Student: An aspartate on one of the target's helices accepts hydrogen bonds from the backbone of a nanobody loop. The target is a HEPN domain-containing protein, or possibly one domain of it.

Target sequence: MTKEADQLLEKAGRAIRAATALLADDDADFAASRAYYAMFYCVQALLIEKGLRFSKHSGAIGAFGAHFAKTGDLDPRYHRWLLDAFDKRQIGDYGIDAVLTQDEVREMIERADILLAETARYLTAPEGD

Starting nanobody: QVQLVEYGGGSVQAGGYLRLSCVASGSNFRYYFMGWYRQAPGKERELVASILLVGTAKYADSVKGRFTISRDNAKNTVYLQMNSLKPEDTAVYYCAASQRYGGDPDYWGQGTQVTVSS

In silico complex, binder last:
Amino acid sequence: MTKEADQLLEKAGRAIRAATALLADDDADFAASRAYYAMFYCVQALLIEKGLRFSKHSGAIGAFGAHFAKTGDLDPRYHRWLLDAFDKRQIGDYGIDAVLTQDEVREMIERADILLAETARYLTAPEGD
Amino acid sequence: QVQLVEYGGGSVQAGGYLRLSCVASGSNFRYYFMGWYRQAPGKERELVASILLVGTAKYADSVKGRFTISRDNAKNTVYLQMNSLKPEDTAVYYCAASQRYGGDPDYWGQGTQVTVSS
Repeated sequence: MTKEADQLLEKAGRAIRAATALLADDDADFAASRAYYAMFYCVQALLIEKGLRFSKHSGAIGAFGAHFAKTGDLDPRYHRWLLDAFDKRQIGDYGIDAVLTQDEVREMIERADILLAETARYLTAPEGD
Repeated sequence: QVQLVEYGGGSVQAGGYLRLSCVASGSNFRYYFMGWYRQAPGKERELVASILLVGTAKYADSVKGRFTISRDNAKNTVYLQMNSLKPEDTAVYYCAASQRYGGDPDYWGQGTQVTVSS
């Protein structure tokens, strides 16, 4: 794993801690945004290790799907989790009446923590793992 | 590879407290799912508490509200704070590390004895 990818995974961890604190303060919409960005930093770390960079989130999410989920290198459900988090982040960013529940955002945070762990395992696994 | 060593076991009276620590050596501790398990004589080893990478914790019903798991990635250490101890908590306590979510632990410590007398 390159230093840049490692720094992105550390940033993902900080985003998860921020999301957790925001949810504890009943800021579900802002917590959802931080949980999404944690997952997105994991995607960026994976793409950078393949020499890929994208200017738009949708391009990066699509590349994650094509290069990691469709291939089976990572569980395909992580792509669905990422898409779900992307949609919920938009609700949290633009919704006047927050429609995200505590339980929904708690699930987003847990999913982000899981994706971080699976990303780190993938990027640090020796050949033949 | 991860090597795990537990510390902090001992004997206390019921109602007392103990704090267990588990020090990990090896690479990438911060990326492992960590847990504490226990095994009383003649019983199966059971999950007591687990913690995800950043801080999402889960507890066995029997210890909820009394035990707290935490981790310090800078020190490669996971903790179990055990309050309001009961004789039923008497067991060998094991630290465990898992590489995969929902999988069986890949690495185990040698265990530390906790004895709670009435």

What surrounds that aspartate?

Tutor: It is Asp113, numbering sequentially along each chain rather than by an antibody scheme. Its helix also presents Ile114, Leu116 and Ala117, with the charged Glu110, Glu118 and Arg121 on either side. All structures and binding changes here are computational predictions, not observations. Each round tests a substitution in the binder against the baseline, the best design so far.

Student: What does p.Asn28Asp do in CDR1?

Tutor: It comes out behind in the prediction. Asn28 rests against the target's Thr124. Aspartate has a similar shape but adds a negative charge, which may be unwelcome here. The variant has no reliable pose to check that against.

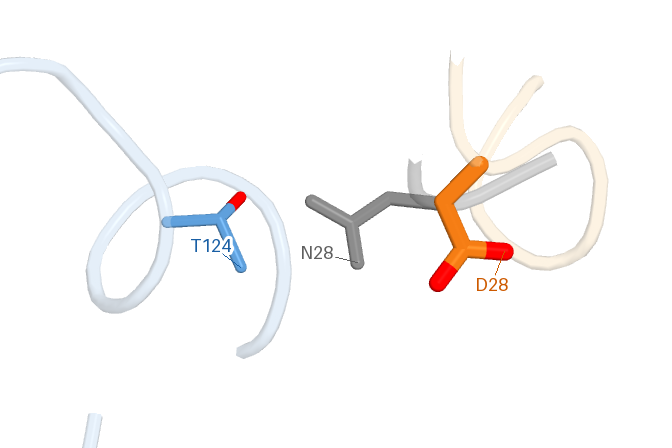
Close-up of p.Asn28Asp and target Thr124, with the old side chain gray, the new one orange and target residues blue. These views use one predicted model apiece and draw its polar contacts as dashes; the text counts only contacts that most of the models share.

Student: And p.Tyr101Arg in CDR3?

Tutor: That is predicted to be severely damaging. Tyr101 lies against the target's Ile114 and makes a backbone hydrogen bond with its Glu118. A flexible, charged arginine is plausibly a poor replacement for a ring on a hydrophobic surface, though its placement is uncertain.

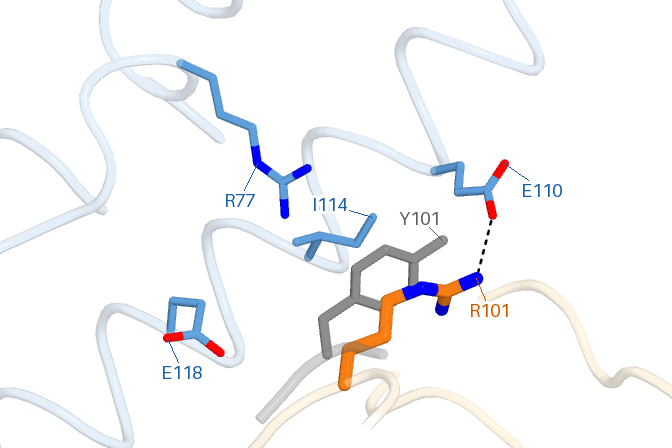
Close-up of p.Tyr101Arg with target Arg77, Glu110, Ile114 and Glu118.

Student: What about its neighbor, with p.Arg100Gln?

Tutor: The variant is expected to be a weaker binder. Arg100 leans on the target's Arg121 despite their like charges. Glutamine would remove the repulsion but perhaps also useful packing. With no dependable pose, that remains a guess.

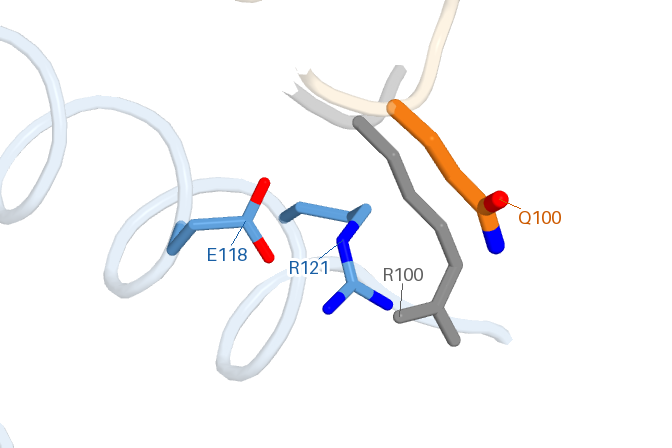
Close-up of p.Arg100Gln with target Glu118 and Arg121.

Student: How does p.Arg30Asn fare in CDR1?

Tutor: It falls behind in the prediction. Arg30 forms salt bridges with the target's Asp6 and Glu10, which a short, neutral asparagine cannot do. That is a likely cause, although the new complex is not modelled with confidence.

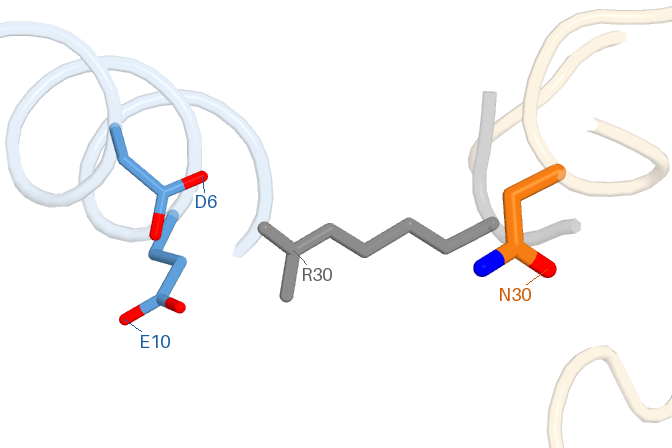
Close-up of p.Arg30Asn with target Asp6 and Glu10.

Student: What happens with p.Thr56Phe in CDR2?

Tutor: It is predicted to be advantageous and becomes the baseline. Threonine only grazes the target's Asp113, whereas phenylalanine reaches its Arg106, Ile109 and Glu110. The ring probably gains by covering the isoleucine and the nonpolar stems of the charged residues. The binder's Leu52 also picks up Glu110, while its Tyr31 trades a hydrogen bond to Asp6 for packing against Leu116.

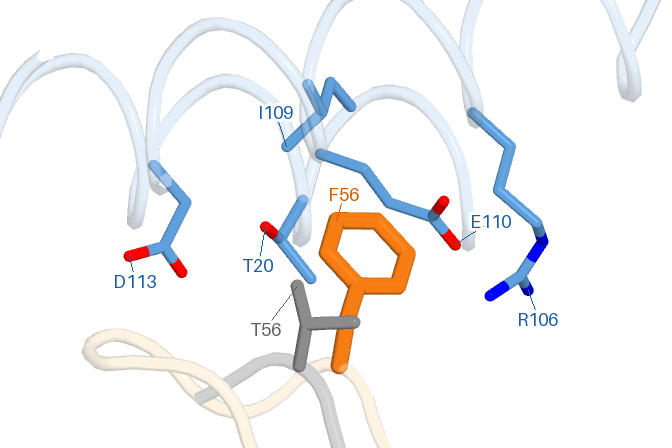
Close-up of p.Thr56Phe with target Thr20, Arg106, Ile109, Glu110 and Asp113.

Student: And p.Val54Tyr in the same loop?

Tutor: This comes out ahead in the prediction and joins Phe56 in the baseline. Valine touches the target's Ile16, Arg17 and Asp113, with a backbone hydrogen bond to the aspartate. Tyrosine keeps these and adds Gly13 and Leu116. Glycine has no side chain, so it presumably leaves room for a ring between the helices. Elsewhere, the binder's Leu52 meets Ile114, its Tyr101 settles against Arg77 and Glu118, and its Leu53 slips off Leu116.

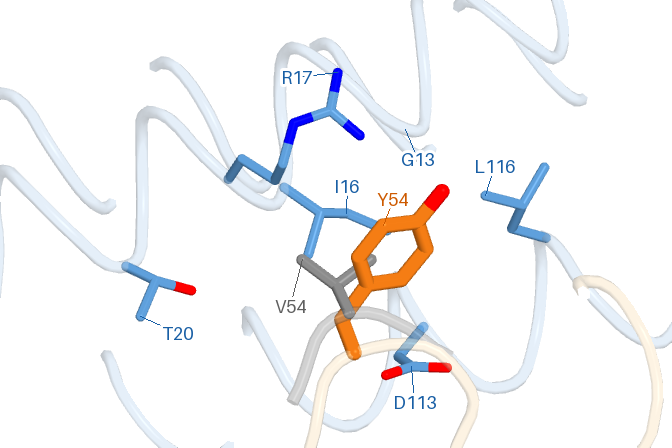
Close-up of p.Val54Tyr with target Gly13, Ile16, Arg17, Thr20, Asp113 and Leu116.

Student: What does p.Arg30Lys do?

Tutor: It is expected to give a stronger binder, and it is carried forward. In the baseline, Arg30 now pairs only with the target's Glu10, and lysine keeps that salt bridge. The binder's Leu53 also regains Leu116. Together with the asparagine result, this suggests that positive charge matters here, but the contacts do not clearly explain lysine's advantage.

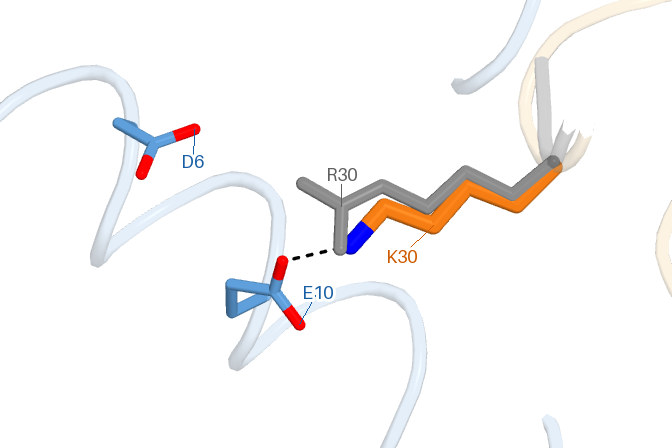
Close-up of p.Arg30Lys with target Asp6 and Glu10.

Student: How about p.Phe33Tyr in CDR1?

Tutor: The prediction puts it far behind. Both rings sit on the target's Ala117, and tyrosine adds a hydrogen bond to its Glu118. However, the binder's Tyr31 and Leu53 both lose Leu116, and its Gln99 exchanges packing on Arg121 for a backbone hydrogen bond. Accommodating the hydroxyl may cost more in fit than the new bonds return.

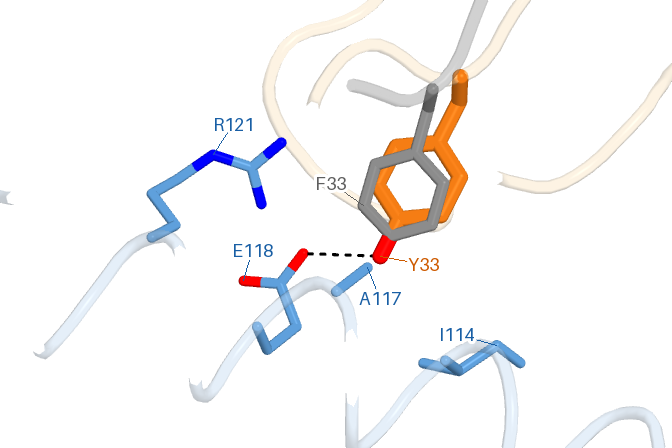
Close-up of p.Phe33Tyr with target Ile114, Ala117, Glu118 and Arg121.

Student: What follows from p.Leu53Ala in CDR2?

Tutor: A much weaker binder is expected. Alanine keeps the backbone hydrogen bond to the target's Asp113 but loses leucine's contact with Leu116 and Ala117. The binder's Tyr31 also leaves Leu116, and its Gln99 leaves Arg121. New backbone bonds from binder Gly55 and Phe56 to Asp113 apparently cannot make up for the uncovered hydrophobic patch.

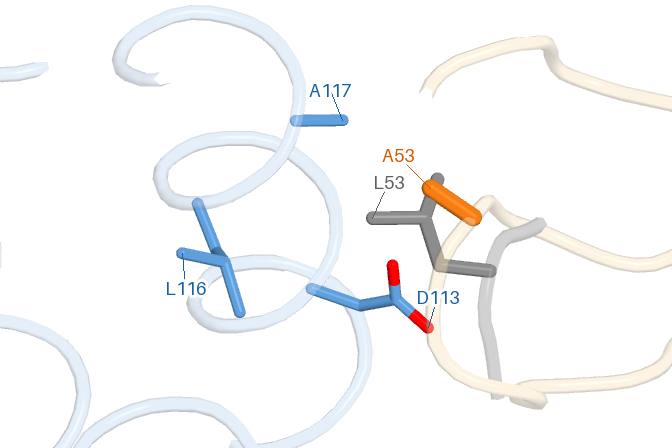
Close-up of p.Leu53Ala with target Asp113, Leu116 and Ala117.

Student: And p.Tyr31Leu in CDR1?

Tutor: It is predicted to be very damaging. Tyr31 spans the target's Leu116 and Ala120. Leucine is hydrophobic too, but may lack the reach and flat face to do the same. No convincing pose emerges to show what changes.

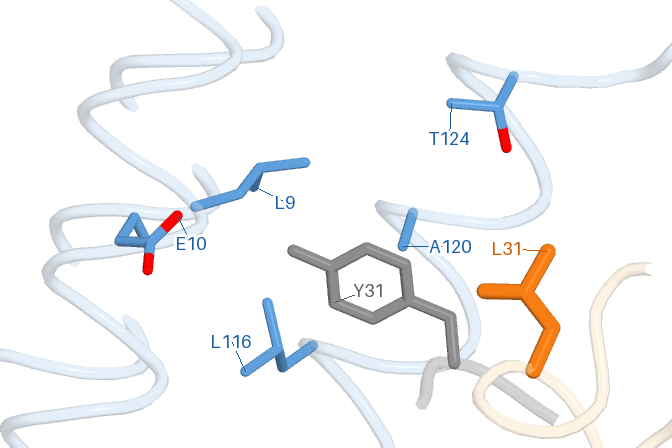
Close-up of p.Tyr31Leu with target Leu9, Glu10, Leu116, Ala120 and Thr124.

Student: Where does p.Tyr54Glu land?

Tutor: Far behind the baseline in the prediction. Glutamate forms a salt bridge with the target's Arg17 and retains Gly13, Ile16 and the backbone bond to Asp113. It loses Leu116, however, and the binder's Tyr101 stops packing against Glu118. Placing a negative charge beside Asp113 and hydrophobic residues probably outweighs the ion pair.

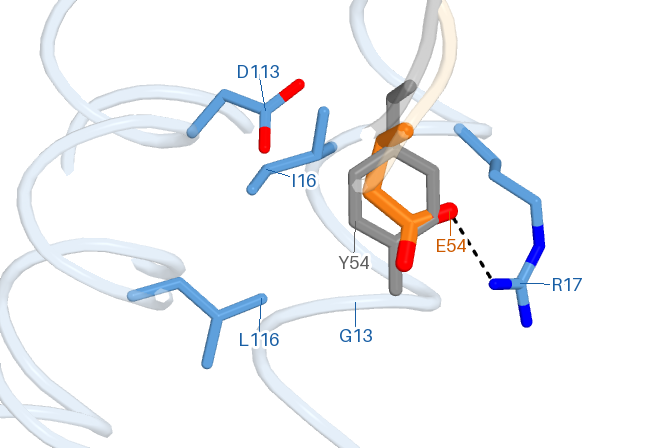
Close-up of p.Tyr54Glu with target Gly13, Ile16, Arg17, Asp113 and Leu116.

Student: What about p.Tyr101Ala?

Tutor: That is expected to be a weaker binder. Alanine still touches the target's Ile114 but gives up Arg77 and Glu118, including the backbone hydrogen bond. CDR2 contacts shift too: Leu52 loses Ile114, and Leu53 takes over packing on Asp113 from Tyr54. Since arginine also fares poorly at this position, the broad ring seems to be what suits it.

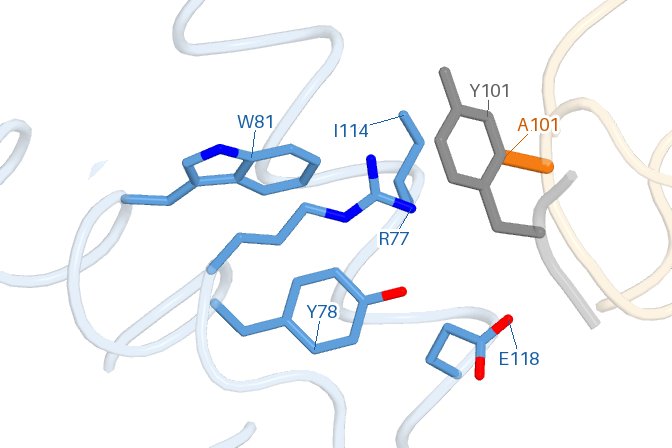
Close-up of p.Tyr101Ala with target Arg77, Tyr78, Trp81, Ile114 and Glu118.

Student: How does p.Tyr54Leu compare?

Tutor: It is predicted to be highly damaging. Leucine keeps the target's Gly13, Ile16 and Asp113, backbone bond included, but misses Arg17 and Leu116. The binder's Tyr31 and Leu53 lose Leu116 as well, and its Gln99 loses Arg121. Valine, glutamate and leucine all fail to reach Leu116 from here, which suggests that tyrosine's size and shape count for more than hydrophobicity alone.

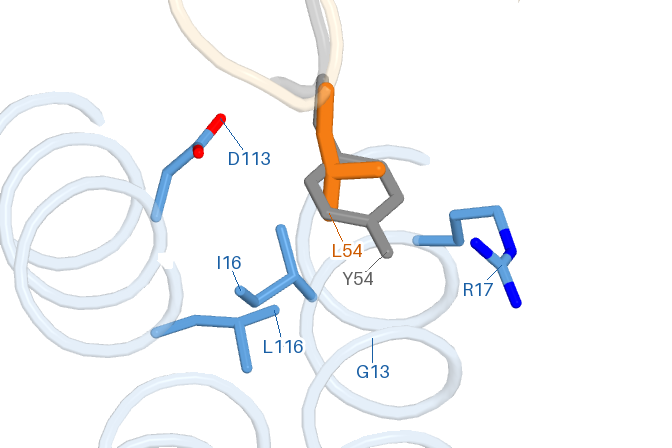
Close-up of p.Tyr54Leu with target Gly13, Ile16, Arg17, Asp113 and Leu116.

Student: And p.Phe33Lys?

Tutor: The prediction places it a long way behind. Lysine makes no persistent contact with the target, leaving the ring's place on Ala117 empty. The binder's Tyr31 loses Leu116, and its Leu52 loses Glu110 and Ile114. A flexible, charged chain probably offers neighboring residues little support.

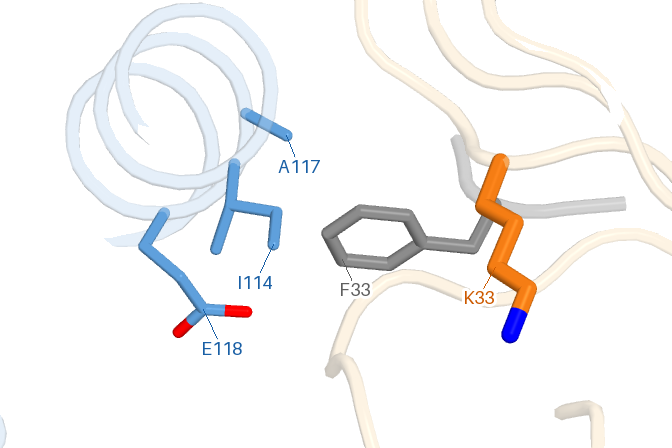
Close-up of p.Phe33Lys with target Ile114, Ala117 and Glu118.

Student: What does p.Leu52Ile do in CDR2?

Tutor: It is expected to make a far weaker binder. Both isomers touch the target's Glu110 and Asp113, but only leucine reaches Ile114. Isoleucine branches closer to the backbone, which may spoil a close fit, though the contact change is small for so large an effect.

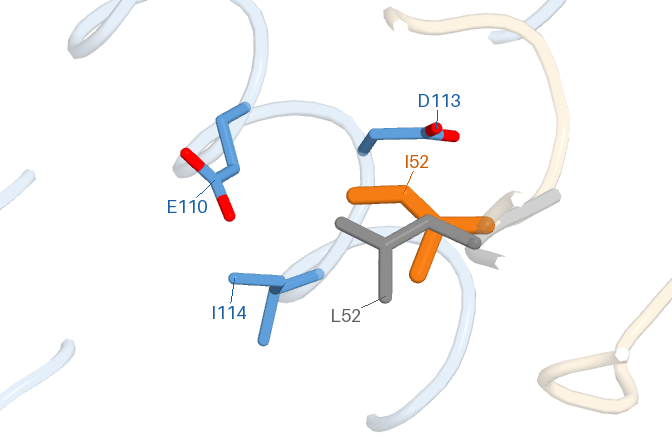
Close-up of p.Leu52Ile with target Glu110, Asp113 and Ile114.

Student: How does p.Phe33Trp turn out?

Tutor: It is predicted to be strongly damaging. Tryptophan loses the target's Ala117 and finds no stable partner instead. The binder's Tyr31, Leu52 and Tyr54 lose packing on Leu116, Glu110 and Asp113, respectively. The larger ring system may not fit the space that phenylalanine fills.

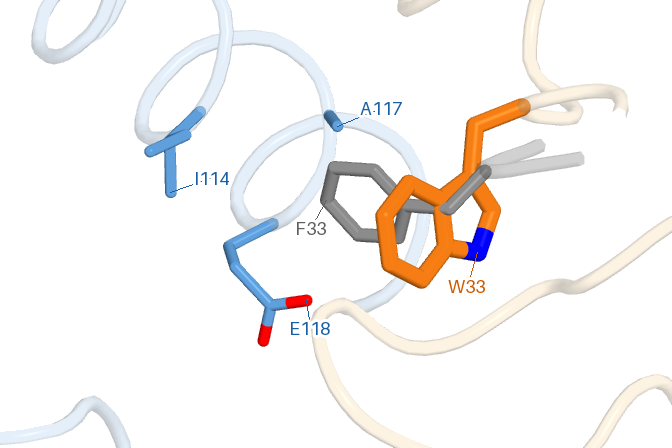
Close-up of p.Phe33Trp with target Ile114, Ala117 and Glu118.

Student: And p.Phe33Ile?

Tutor: It comes out far behind in the prediction. Isoleucine keeps the target's Ala117, yet the same neighboring contacts disappear as with tryptophan. The binder's Tyr31 shifts to Asp6 and Thr124, and its Phe56 gains a backbone bond to Asp113. Every replacement at position 33 pulls Tyr31 off Leu116, so phenylalanine's exact shape may hold its neighbors in place.

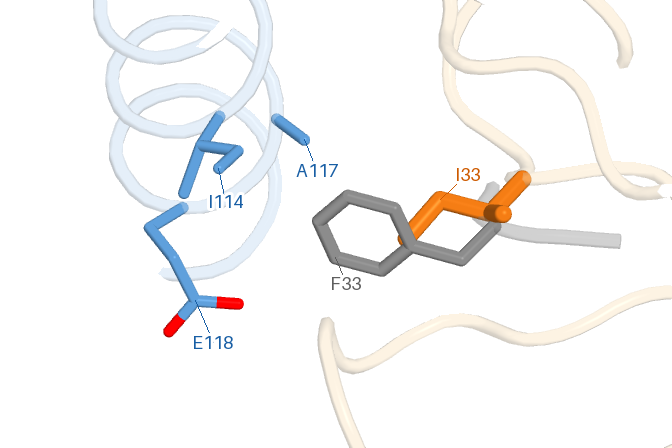
Close-up of p.Phe33Ile with target Ile114, Ala117 and Glu118.

Student: Which design is best overall?

Tutor: The one carrying p.Thr56Phe, p.Val54Tyr and p.Arg30Lys. It is expected to be a much stronger binder than the starting nanobody, with moderate confidence in the modelled interface.

Final nanobody: QVQLVEYGGGSVQAGGYLRLSCVASGSNFKYYFMGWYRQAPGKERELVASILLYGFAKYADSVKGRFTISRDNAKNTVYLQMNSLKPEDTAVYYCAASQRYGGDPDYWGQGTQVTVSS

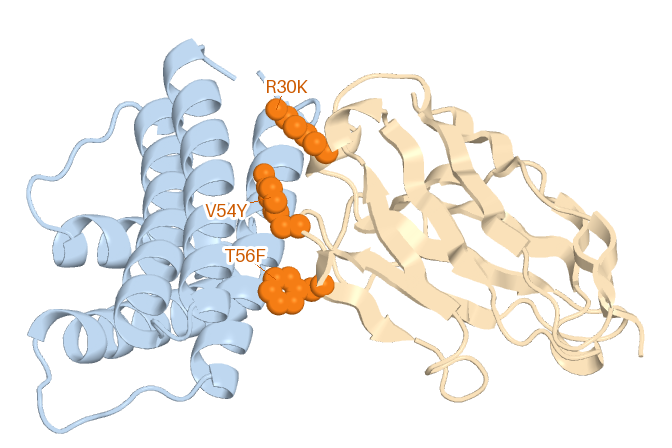
The whole final complex, with the target pale blue, the binder pale orange and side chains that differ from the start as orange spheres.

Student: So what does this target want from a binder?

Tutor: The predictions favor close, largely nonpolar packing around its Asp113, which bonds to the backbone of binder residues 53 and 54. In CDR2, they favor leucine at 52 against the target's Ile114, leucine at 53 over Leu116 and Ala117, tyrosine at 54 between Gly13 and Leu116, and phenylalanine at 56 on Ile109. In CDR1, they favor Tyr31 across the target's Leu116 and Ala120, Phe33 on its Ala117, and a positive charge at 30, preferably lysine, facing its Glu10. In CDR3, Tyr101 suits the target's Arg77, Ile114 and Glu118. Keeping the binder's Asn28 and Arg100 is also favored, for less certain reasons.

The predictions argue against shrinking or reshaping the well-fitted hydrophobic side chains, putting charges in place of the rings, and giving up packing for an extra hydrogen bond or salt bridge, especially where the target's Leu116 loses its cover.